# Substitutions in an antibody against a bacterial cupin protein

The target was a bacterial (S)-ureidoglycine aminohydrolase cupin domain-containing protein, possibly one domain of it: MNVKIPSVAGAANIDLKPIGQRDGADQGDPQVSAHTISNDGSIHVGVWECTPGGWPIVDRGDTEVASIVSGKGVITDADGAEQALVPGSVVTLPKGWSGRWDITETLRKVYVIVA

The starting binder was an antibody Fv, numbered sequentially along each chain: VH: QVQLQESGAELVRPGASVKLSCKASGYSSTGNNINWVKQRPGQGLEWIGNIQLDSGSTNYNQKFKDKATLTVDKSSNTAYIQLSSPTSEDSAVYYCTRRDGPIHYWGQGTTLTVSA VL: DIQLTQSPALMSASPGEKVTMTCSASSSIGFIYWYQQKPRSSPKPWIYLTDDLASGVPARFSGSGSGTSYSLTISSMEAEDAATYYCQQNSGGVKTFGGGTKLELK

Predicted complex (target, then binder):
Amino acid sequence: MNVKIPSVAGAANIDLKPIGQRDGADQGDPQVSAHTISNDGSIHVGVWECTPGGWPIVDRGDTEVASIVSGKGVITDADGAEQALVPGSVVTLPKGWSGRWDITETLRKVYVIVA
Amino acid sequence: QVQLQESGAELVRPGASVKLSCKASGYSSTGNNINWVKQRPGQGLEWIGNIQLDSGSTNYNQKFKDKATLTVDKSSNTAYIQLSSPTSEDSAVYYCTRRDGPIHYWGQGTTLTVSA
Amino acid sequence: DIQLTQSPALMSASPGEKVTMTCSASSSIGFIYWYQQKPRSSPKPWIYLTDDLASGVPARFSGSGSGTSYSLTISSMEAEDAATYYCQQNSGGVKTFGGGTKLELK
Repeated sequence: MNVKIPSVAGAANIDLKPIGQRDGADQGDPQVSAHTISNDGSIHVGVWECTPGGWPIVDRGDTEVASIVSGKGVITDADGAEQALVPGSVVTLPKGWSGRWDITETLRKVYVIVA
Repeated sequence: QVQLQESGAELVRPGASVKLSCKASGYSSTGNNINWVKQRPGQGLEWIGNIQLDSGSTNYNQKFKDKATLTVDKSSNTAYIQLSSPTSEDSAVYYCTRRDGPIHYWGQGTTLTVSA
Repeated sequence: DIQLTQSPALMSASPGEKVTMTCSASSSIGFIYWYQQKPRSSPKPWIYLTDDLASGVPARFSGSGSGTSYSLTISSMEAEDAATYYCQQNSGGVKTFGGGTKLELK
């Protein structure tokens, strides 16, 4: 049995399925679209896009690594430190992290979530 | 809309403890950190530190760690800065700032004058 | 701490002139913020996240830059633009400000 390699060519350009408003939004009306590349229960890989808006994260339940493909925004830690979200940014949001996302231009990311 | 109301101007003698306040309007999670900034006359801006309105957790600029103490009254949504043993070097306008989305808004400032 | 150096400290421009001022960081940062301050007033948000204009800021203002080198540009000077401009960074845990550029009407 051959092991398959889940992939997507041109993550910046694939169509994404609308999901609705980002849960927990407290700024604007951010609308999420996404596509799951693979999810084996331990590792979840996908493409995600969100329109402008913002939401808090309290005690993140998993670790996410994200590479920003397009758009603009900022991640702010609970202590106020800021991380830029621009094309080429790579961020790691560790389990237990608290802070927030604020998107100012529709942002697309490729992400890996590790349970 | 984020609004910050700072306490009025203060004139104190050297060594007299002083406590300035910054009342934050609203309960938005986007503005949970209150930052304090010092500006001496004709000079630039220095960040003193910040405090989380909901937890009271603080971060200080090392330069101000032994000068300033930041506190919060959660019931009134008011942040405070207390200056220990003020000297003429502490004469300045003290601003509080708060986030609204990606933008940081400023209070009107409180002028502190420390004179002999 | 990341130091920000603004240049020039003082400049003047006639109405209609293009104005450019700079903010250099001692190490690479993600974004720069710009504030306008007039006498007896608090600093006002002017440009955030390097190149986004705050509400009410005229379109003649723009921001640019990345890494260690950032600038604020006024495409055509107007009398109300005379003010002191400060840059600010929030990377690395300690916020720092530049020393300011005072822009005067010539």

The site lay mostly on strands, with loops contributing. The heavy chain reached target Asp26, Thr76, Ala78, Asp79, Arg100, Asp102 and Thr104, while the light chain covered Lys72, Val74, Ala84 and Val86. Both chains hydrogen-bonded to target Glu82.

All structures here were modeled, so every effect on binding is a prediction rather than a measurement. Each variant was compared with the reference, the best design up to that point.

## Heavy-chain glycine 31 to leucine

Changing glycine 31 to leucine in CDR-H1 was predicted to be helpful, and the variant became the reference. Glycine had made no lasting contact, whereas leucine grazed target Ala78, although heavy-chain Thr30 stopped packing against target Arg100. The added nonpolar surface or a less flexible backbone may have helped.

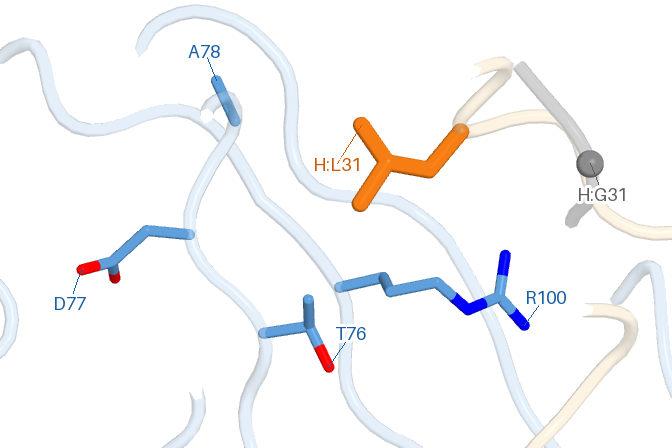
Heavy-chain glycine 31 to leucine, with the old binder overlaid on the new pose: old residue gray, new side chain orange, and target Thr76, Asp77, Ala78 and Arg100 blue. Only one of the repeated predictions is pictured each time, with dashes for its possible hydrogen bonds; the text follows the consensus of the predictions, so the two can differ.

## Heavy-chain histidine 104 to tyrosine

Replacing histidine 104 with tyrosine in CDR-H3 was predicted to be harmless, but no improvement, so histidine stayed. Its hydrogen bond to target Glu82 gave way to a faint contact with Gly80, and heavy-chain Arg99 lost its salt bridge to target Asp102. New packing between heavy-chain Leu31 and target Ala78 may have partly compensated.

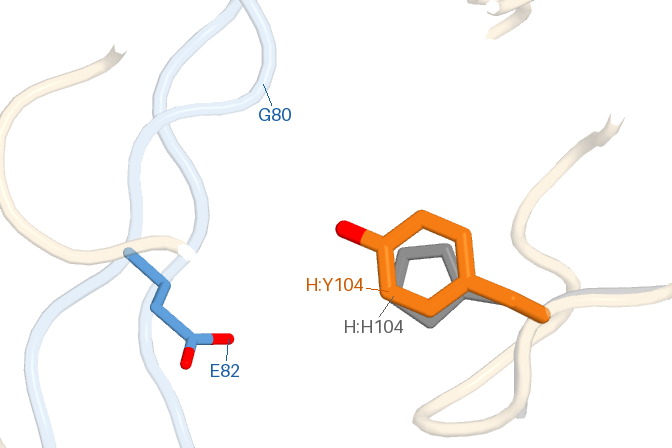
Heavy-chain histidine 104 to tyrosine, with target Gly80 and Glu82.

## Heavy-chain serine 28 to leucine

The serine 28 to leucine variant scored level with the reference and was not kept. This CDR-H1 serine had only brushed target Asp26 and Gln27, and leucine found no stable partner, so little was lost or gained.

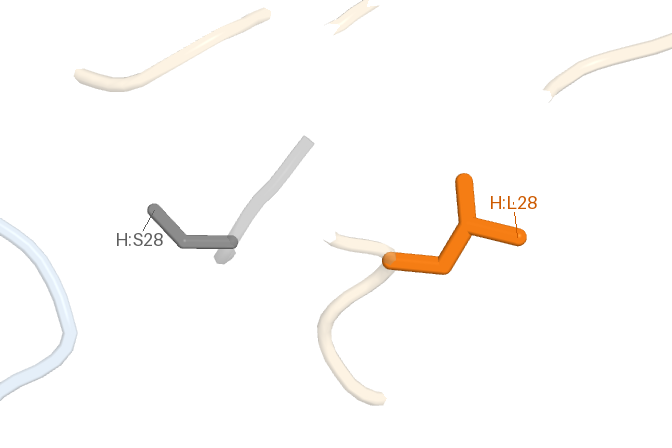
Heavy-chain serine 28 to leucine, with the old binder overlaid on the new pose and no target residue near enough to draw.

## Light-chain glycine 30 to proline

With glycine 30 changed to proline in CDR-L1, predicted binding was weaker, and glycine stayed. Proline turned a marginal contact with target Ala84 into packing. However, light-chain Asn90 lost its backbone hydrogen bond to target Glu82, and light-chain Asp51 came near the like-charged target Glu105. Proline's rigid ring may have shifted the light chain's fit.

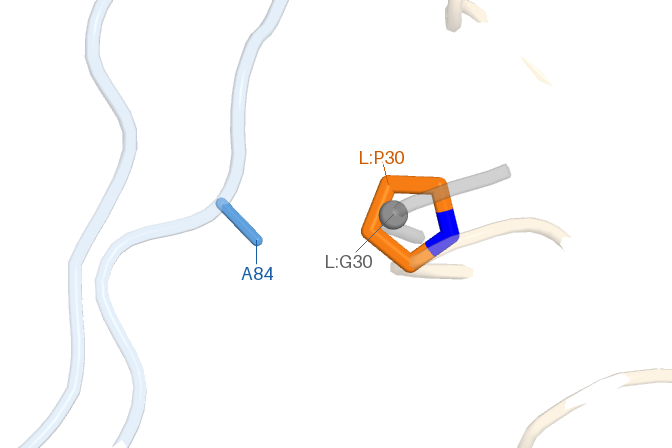
Light-chain glycine 30 to proline, beside target Ala84.

## Heavy-chain asparagine 33 to tyrosine

The asparagine 33 to tyrosine variant scored below the reference and was dropped. From CDR-H1, asparagine had hydrogen-bonded to the backbone of target Ala78. Tyrosine bonded to the backbone of Gly80 instead and packed against that residue. The short amide probably suited this loop better than a long aromatic side chain.

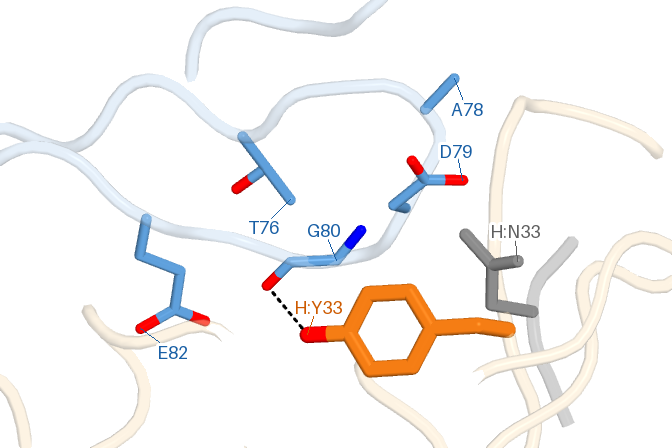
Heavy-chain asparagine 33 to tyrosine, with target Thr76, Ala78, Asp79, Gly80 and Glu82.

## Light-chain asparagine 90 to threonine

Substituting threonine for asparagine 90 in CDR-L3 was predicted to be harmful, so asparagine remained. Threonine preserved the hydrogen bonds and packing with target Glu82. Yet light-chain Phe31 moved from target Lys72, Gly73 and Val86 toward Glu82 and Gln83. Threonine branches close to the backbone, which may have disturbed the neighboring loop.

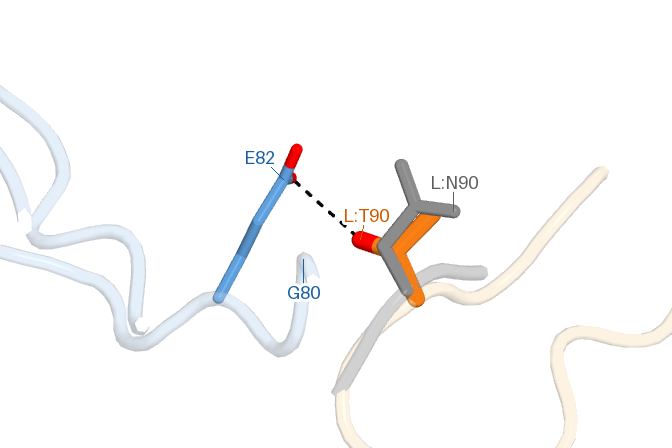
Light-chain asparagine 90 to threonine, with target Gly80 and Glu82.

## Heavy-chain arginine 99 to lysine

The arginine 99 to lysine variant was predicted to bind better and became the reference, carrying Leu31 with it. In CDR-H3, arginine had packed against and hydrogen-bonded to target Thr76 while forming salt bridges with Glu82 and Asp102. Lysine kept only the Thr76 hydrogen bond and the Glu82 bridge. Fewer contacts do not explain a gain, though the smaller charged group may have fitted more easily.

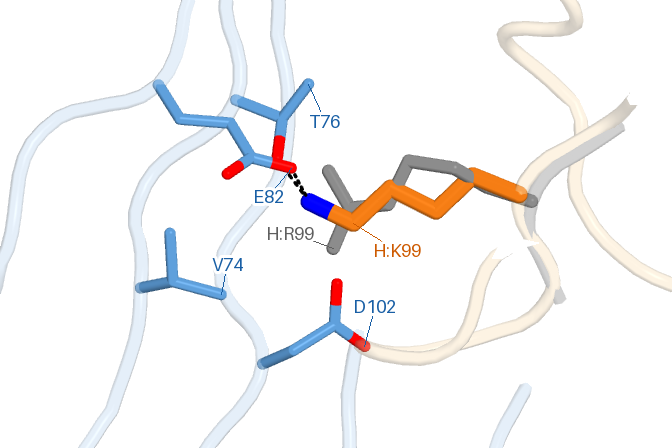
Heavy-chain arginine 99 to lysine, with target Val74, Thr76, Glu82 and Asp102.

## Light-chain phenylalanine 31 to isoleucine

Changing phenylalanine 31 to isoleucine weakened predicted binding, and the ring was retained. From CDR-L1 it had covered target Lys72, Gly73, Val74, Ala84 and Val86, whereas isoleucine reached only Val74 and Ala84. Heavy-chain Ser28 also lost the hydrogen bonds it made to target Asp26 and Gln27 in this reference. The broad patch seemed to need a broad side chain.

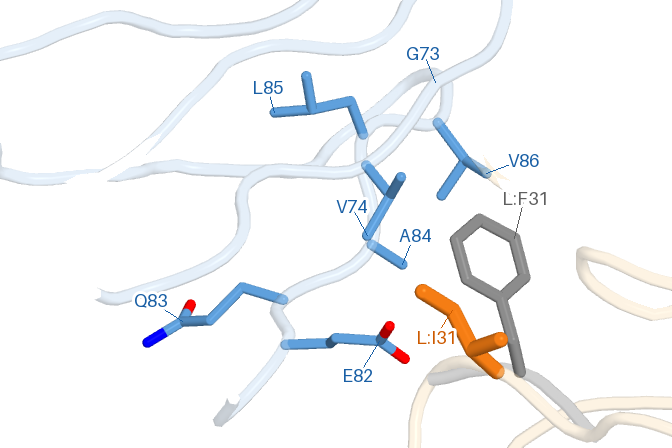
Light-chain phenylalanine 31 to isoleucine, with target residues including Gly73, Val74, Ala84 and Val86.

## Heavy-chain asparagine 59 to leucine

The asparagine 59 to leucine variant was predicted to bind worse and was set aside. This CDR-H2 asparagine had lightly touched target Asp79, while leucine made no lasting contact. Heavy-chain Leu31 also shifted from target Gly99 to Thr76 and Ala78. A polar side chain may be a better neighbor for the aspartate, but the evidence was thin.

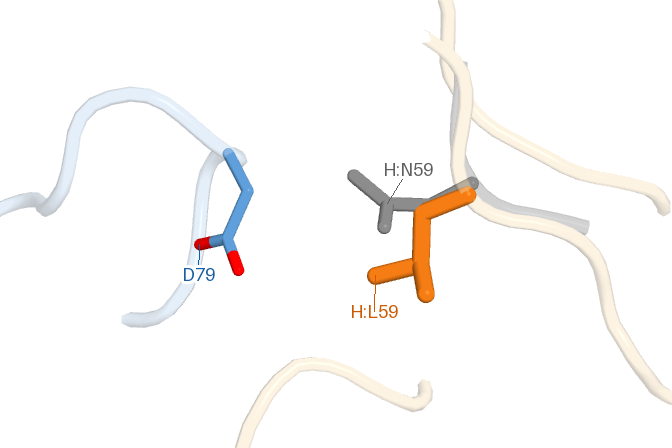
Heavy-chain asparagine 59 to leucine, near target Asp79.

## Light-chain tyrosine 33 to arginine

Replacing tyrosine 33 with arginine in CDR-L1 scored below the reference, so tyrosine stayed. A salt bridge replaced tyrosine's hydrogen bond and packing with target Glu82. Heavy-chain His104 lost its bond to that glutamate, and heavy-chain Ser28 lost its bonds to target Asp26 and Gln27. With heavy-chain Lys99 already pairing with Glu82, another positive charge probably offered less than the ring had.

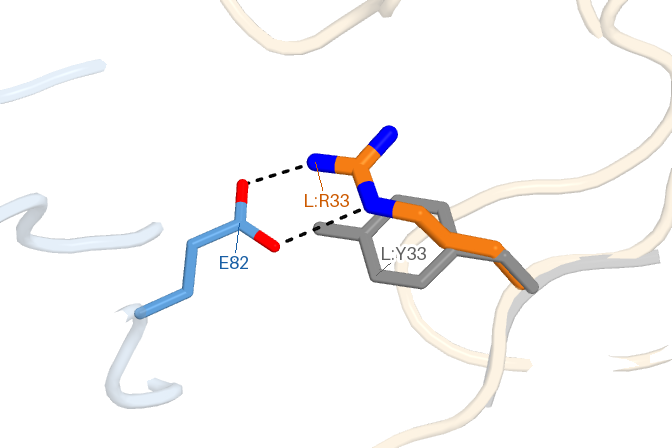
Light-chain tyrosine 33 to arginine, beside target Glu82.

## Light-chain asparagine 90 to leucine

Asparagine 90 to leucine left predicted binding about the same, and the reference stood. Both residues packed against target Glu82 and bonded to it backbone to backbone. Light-chain Lys95 gained packing with target Gly80, while heavy-chain Gln52 and His104 lost hydrogen bonds to the target. Leucine, like asparagine, branches farther out than threonine, suggesting that shape mattered more than polarity.

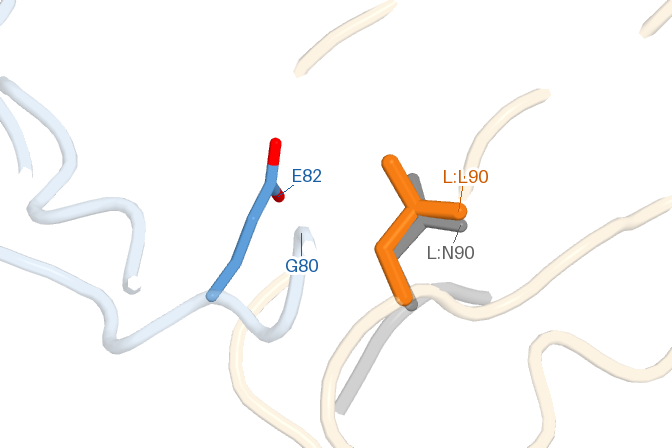
Light-chain asparagine 90 to leucine, with target Gly80 and Glu82.

## Heavy-chain leucine 31 to alanine

The leucine 31 to alanine variant scored far below the reference and was discarded. Leucine had by now been packing against target Gly99. Alanine contacted Arg100 instead, and heavy-chain Ser28 lost its bonds to target Asp26 and Gln27. Since leucine outscored both glycine and alanine, its bulk probably mattered more than simply stiffening the backbone.

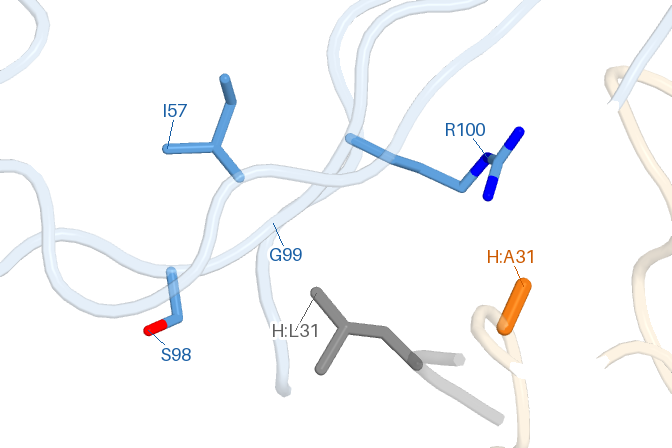
Heavy-chain leucine 31 to alanine, with target Ile57, Ser98, Gly99 and Arg100.

## Heavy-chain proline 102 to alanine

With proline 102 changed to alanine in CDR-H3, predicted binding was stronger, and this variant became the reference. Proline had packed against target Thr104, whereas alanine only skimmed Val74 and Thr104. Heavy-chain Gln52 lost its bond to target Ala78, but CDR-H1 gained contacts: Ser29 bonded to target Gln27, the Thr30 backbone bonded to Arg100, and Leu31 packed against Pro56. Removing the ring may have let the heavy chain settle more closely.

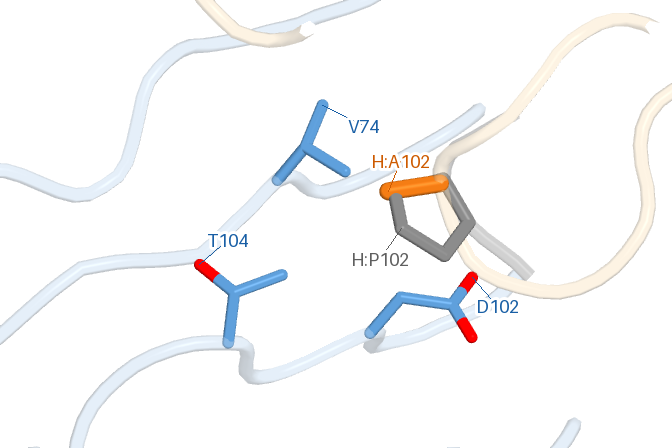
Heavy-chain proline 102 to alanine, with target Val74, Asp102 and Thr104.

## Light-chain lysine 95 to leucine

The lysine 95 to leucine variant was predicted to bind far worse, and lysine stayed. This CDR-L3 residue had made only slight contact with target Gly80, and leucine made no steady one. That hardly explains so large a drop. Lysine's charge may have mattered at a distance, given the nearby target Asp79 and Glu82.

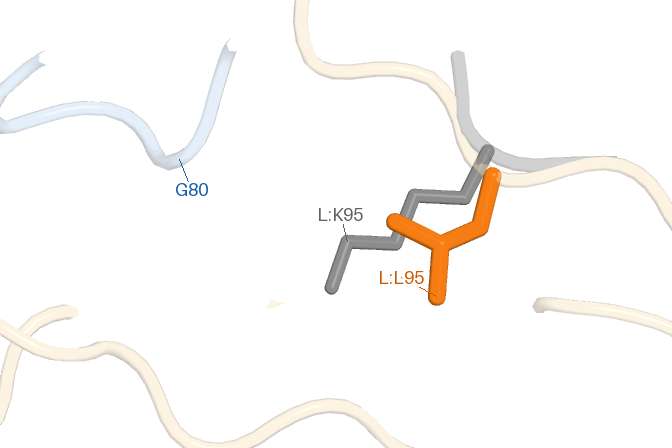
Light-chain lysine 95 to leucine, near target Gly80.

## Heavy-chain serine 29 to phenylalanine

Changing serine 29 to phenylalanine in CDR-H1 made predicted binding much weaker, so serine was kept. Its hydrogen bonds to target Gln27 and Arg100 were replaced by packing against those residues and Asp26. Heavy-chain Ser28 lost its bonds to target Asp26 and Gln27, and the heavy-chain Thr30 backbone lost its bond to Asp26. The ring apparently disrupted a polar network that extra packing could not replace.

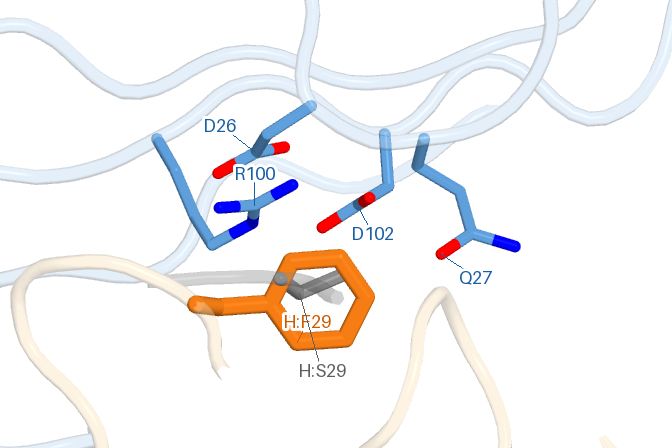
Heavy-chain serine 29 to phenylalanine, with target Asp26, Gln27, Arg100 and Asp102.

## The final design

The best design carried three heavy-chain substitutions: glycine 31 to leucine, arginine 99 to lysine and proline 102 to alanine. It was predicted to bind far better than the starting antibody, with a confidently modeled interface.

Final sequence: VH: QVQLQESGAELVRPGASVKLSCKASGYSSTLNNINWVKQRPGQGLEWIGNIQLDSGSTNYNQKFKDKATLTVDKSSNTAYIQLSSPTSEDSAVYYCTRKDGAIHYWGQGTTLTVSA VL: DIQLTQSPALMSASPGEKVTMTCSASSSIGFIYWYQQKPRSSPKPWIYLTDDLASGVPARFSGSGSGTSYSLTISSMEAEDAATYYCQQNSGGVKTFGGGTKLELK

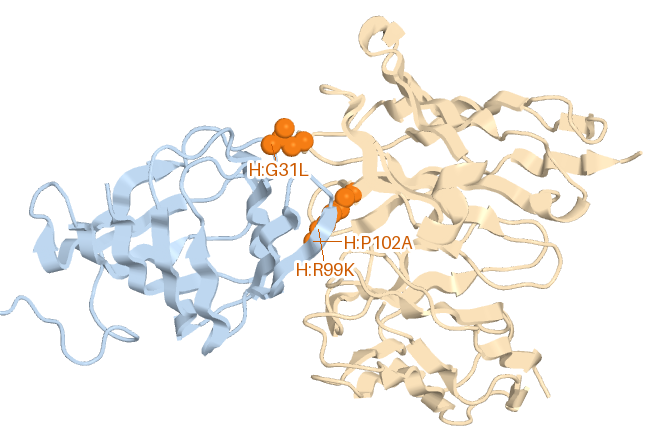
The final complex, with the target pale blue, the binder pale orange and the side chains that differ from the start as orange spheres.

## What this target wants from a binder

The predictions favored small polar residues against the target's polar loops: heavy-chain Ser29 at Gln27 and Arg100, and heavy-chain Asn33 at the Ala78 and Asp79 backbone. Bulk was favored at nonpolar surfaces, with heavy-chain Leu31 against Pro56 and Gly99 and light-chain Phe31 across the patch around Val74.

Target Glu82 was a hub, best served by heavy-chain Lys99 for charge, light-chain Tyr33 for packing and a hydrogen bond, and the backbone of light-chain residue 90. Light-chain Leu49, Asp51 and Asp52 engaged target Lys72, though none was varied.

The predictions argued against aromatic rings at heavy-chain 29 and 33, smaller side chains at either position 31, and proline at heavy-chain 102 or light-chain 30. They also disfavored arginine at light-chain 33, threonine at light-chain 90, and leucine in place of light-chain Lys95 or heavy-chain Asn59, however little those two appeared to touch the target.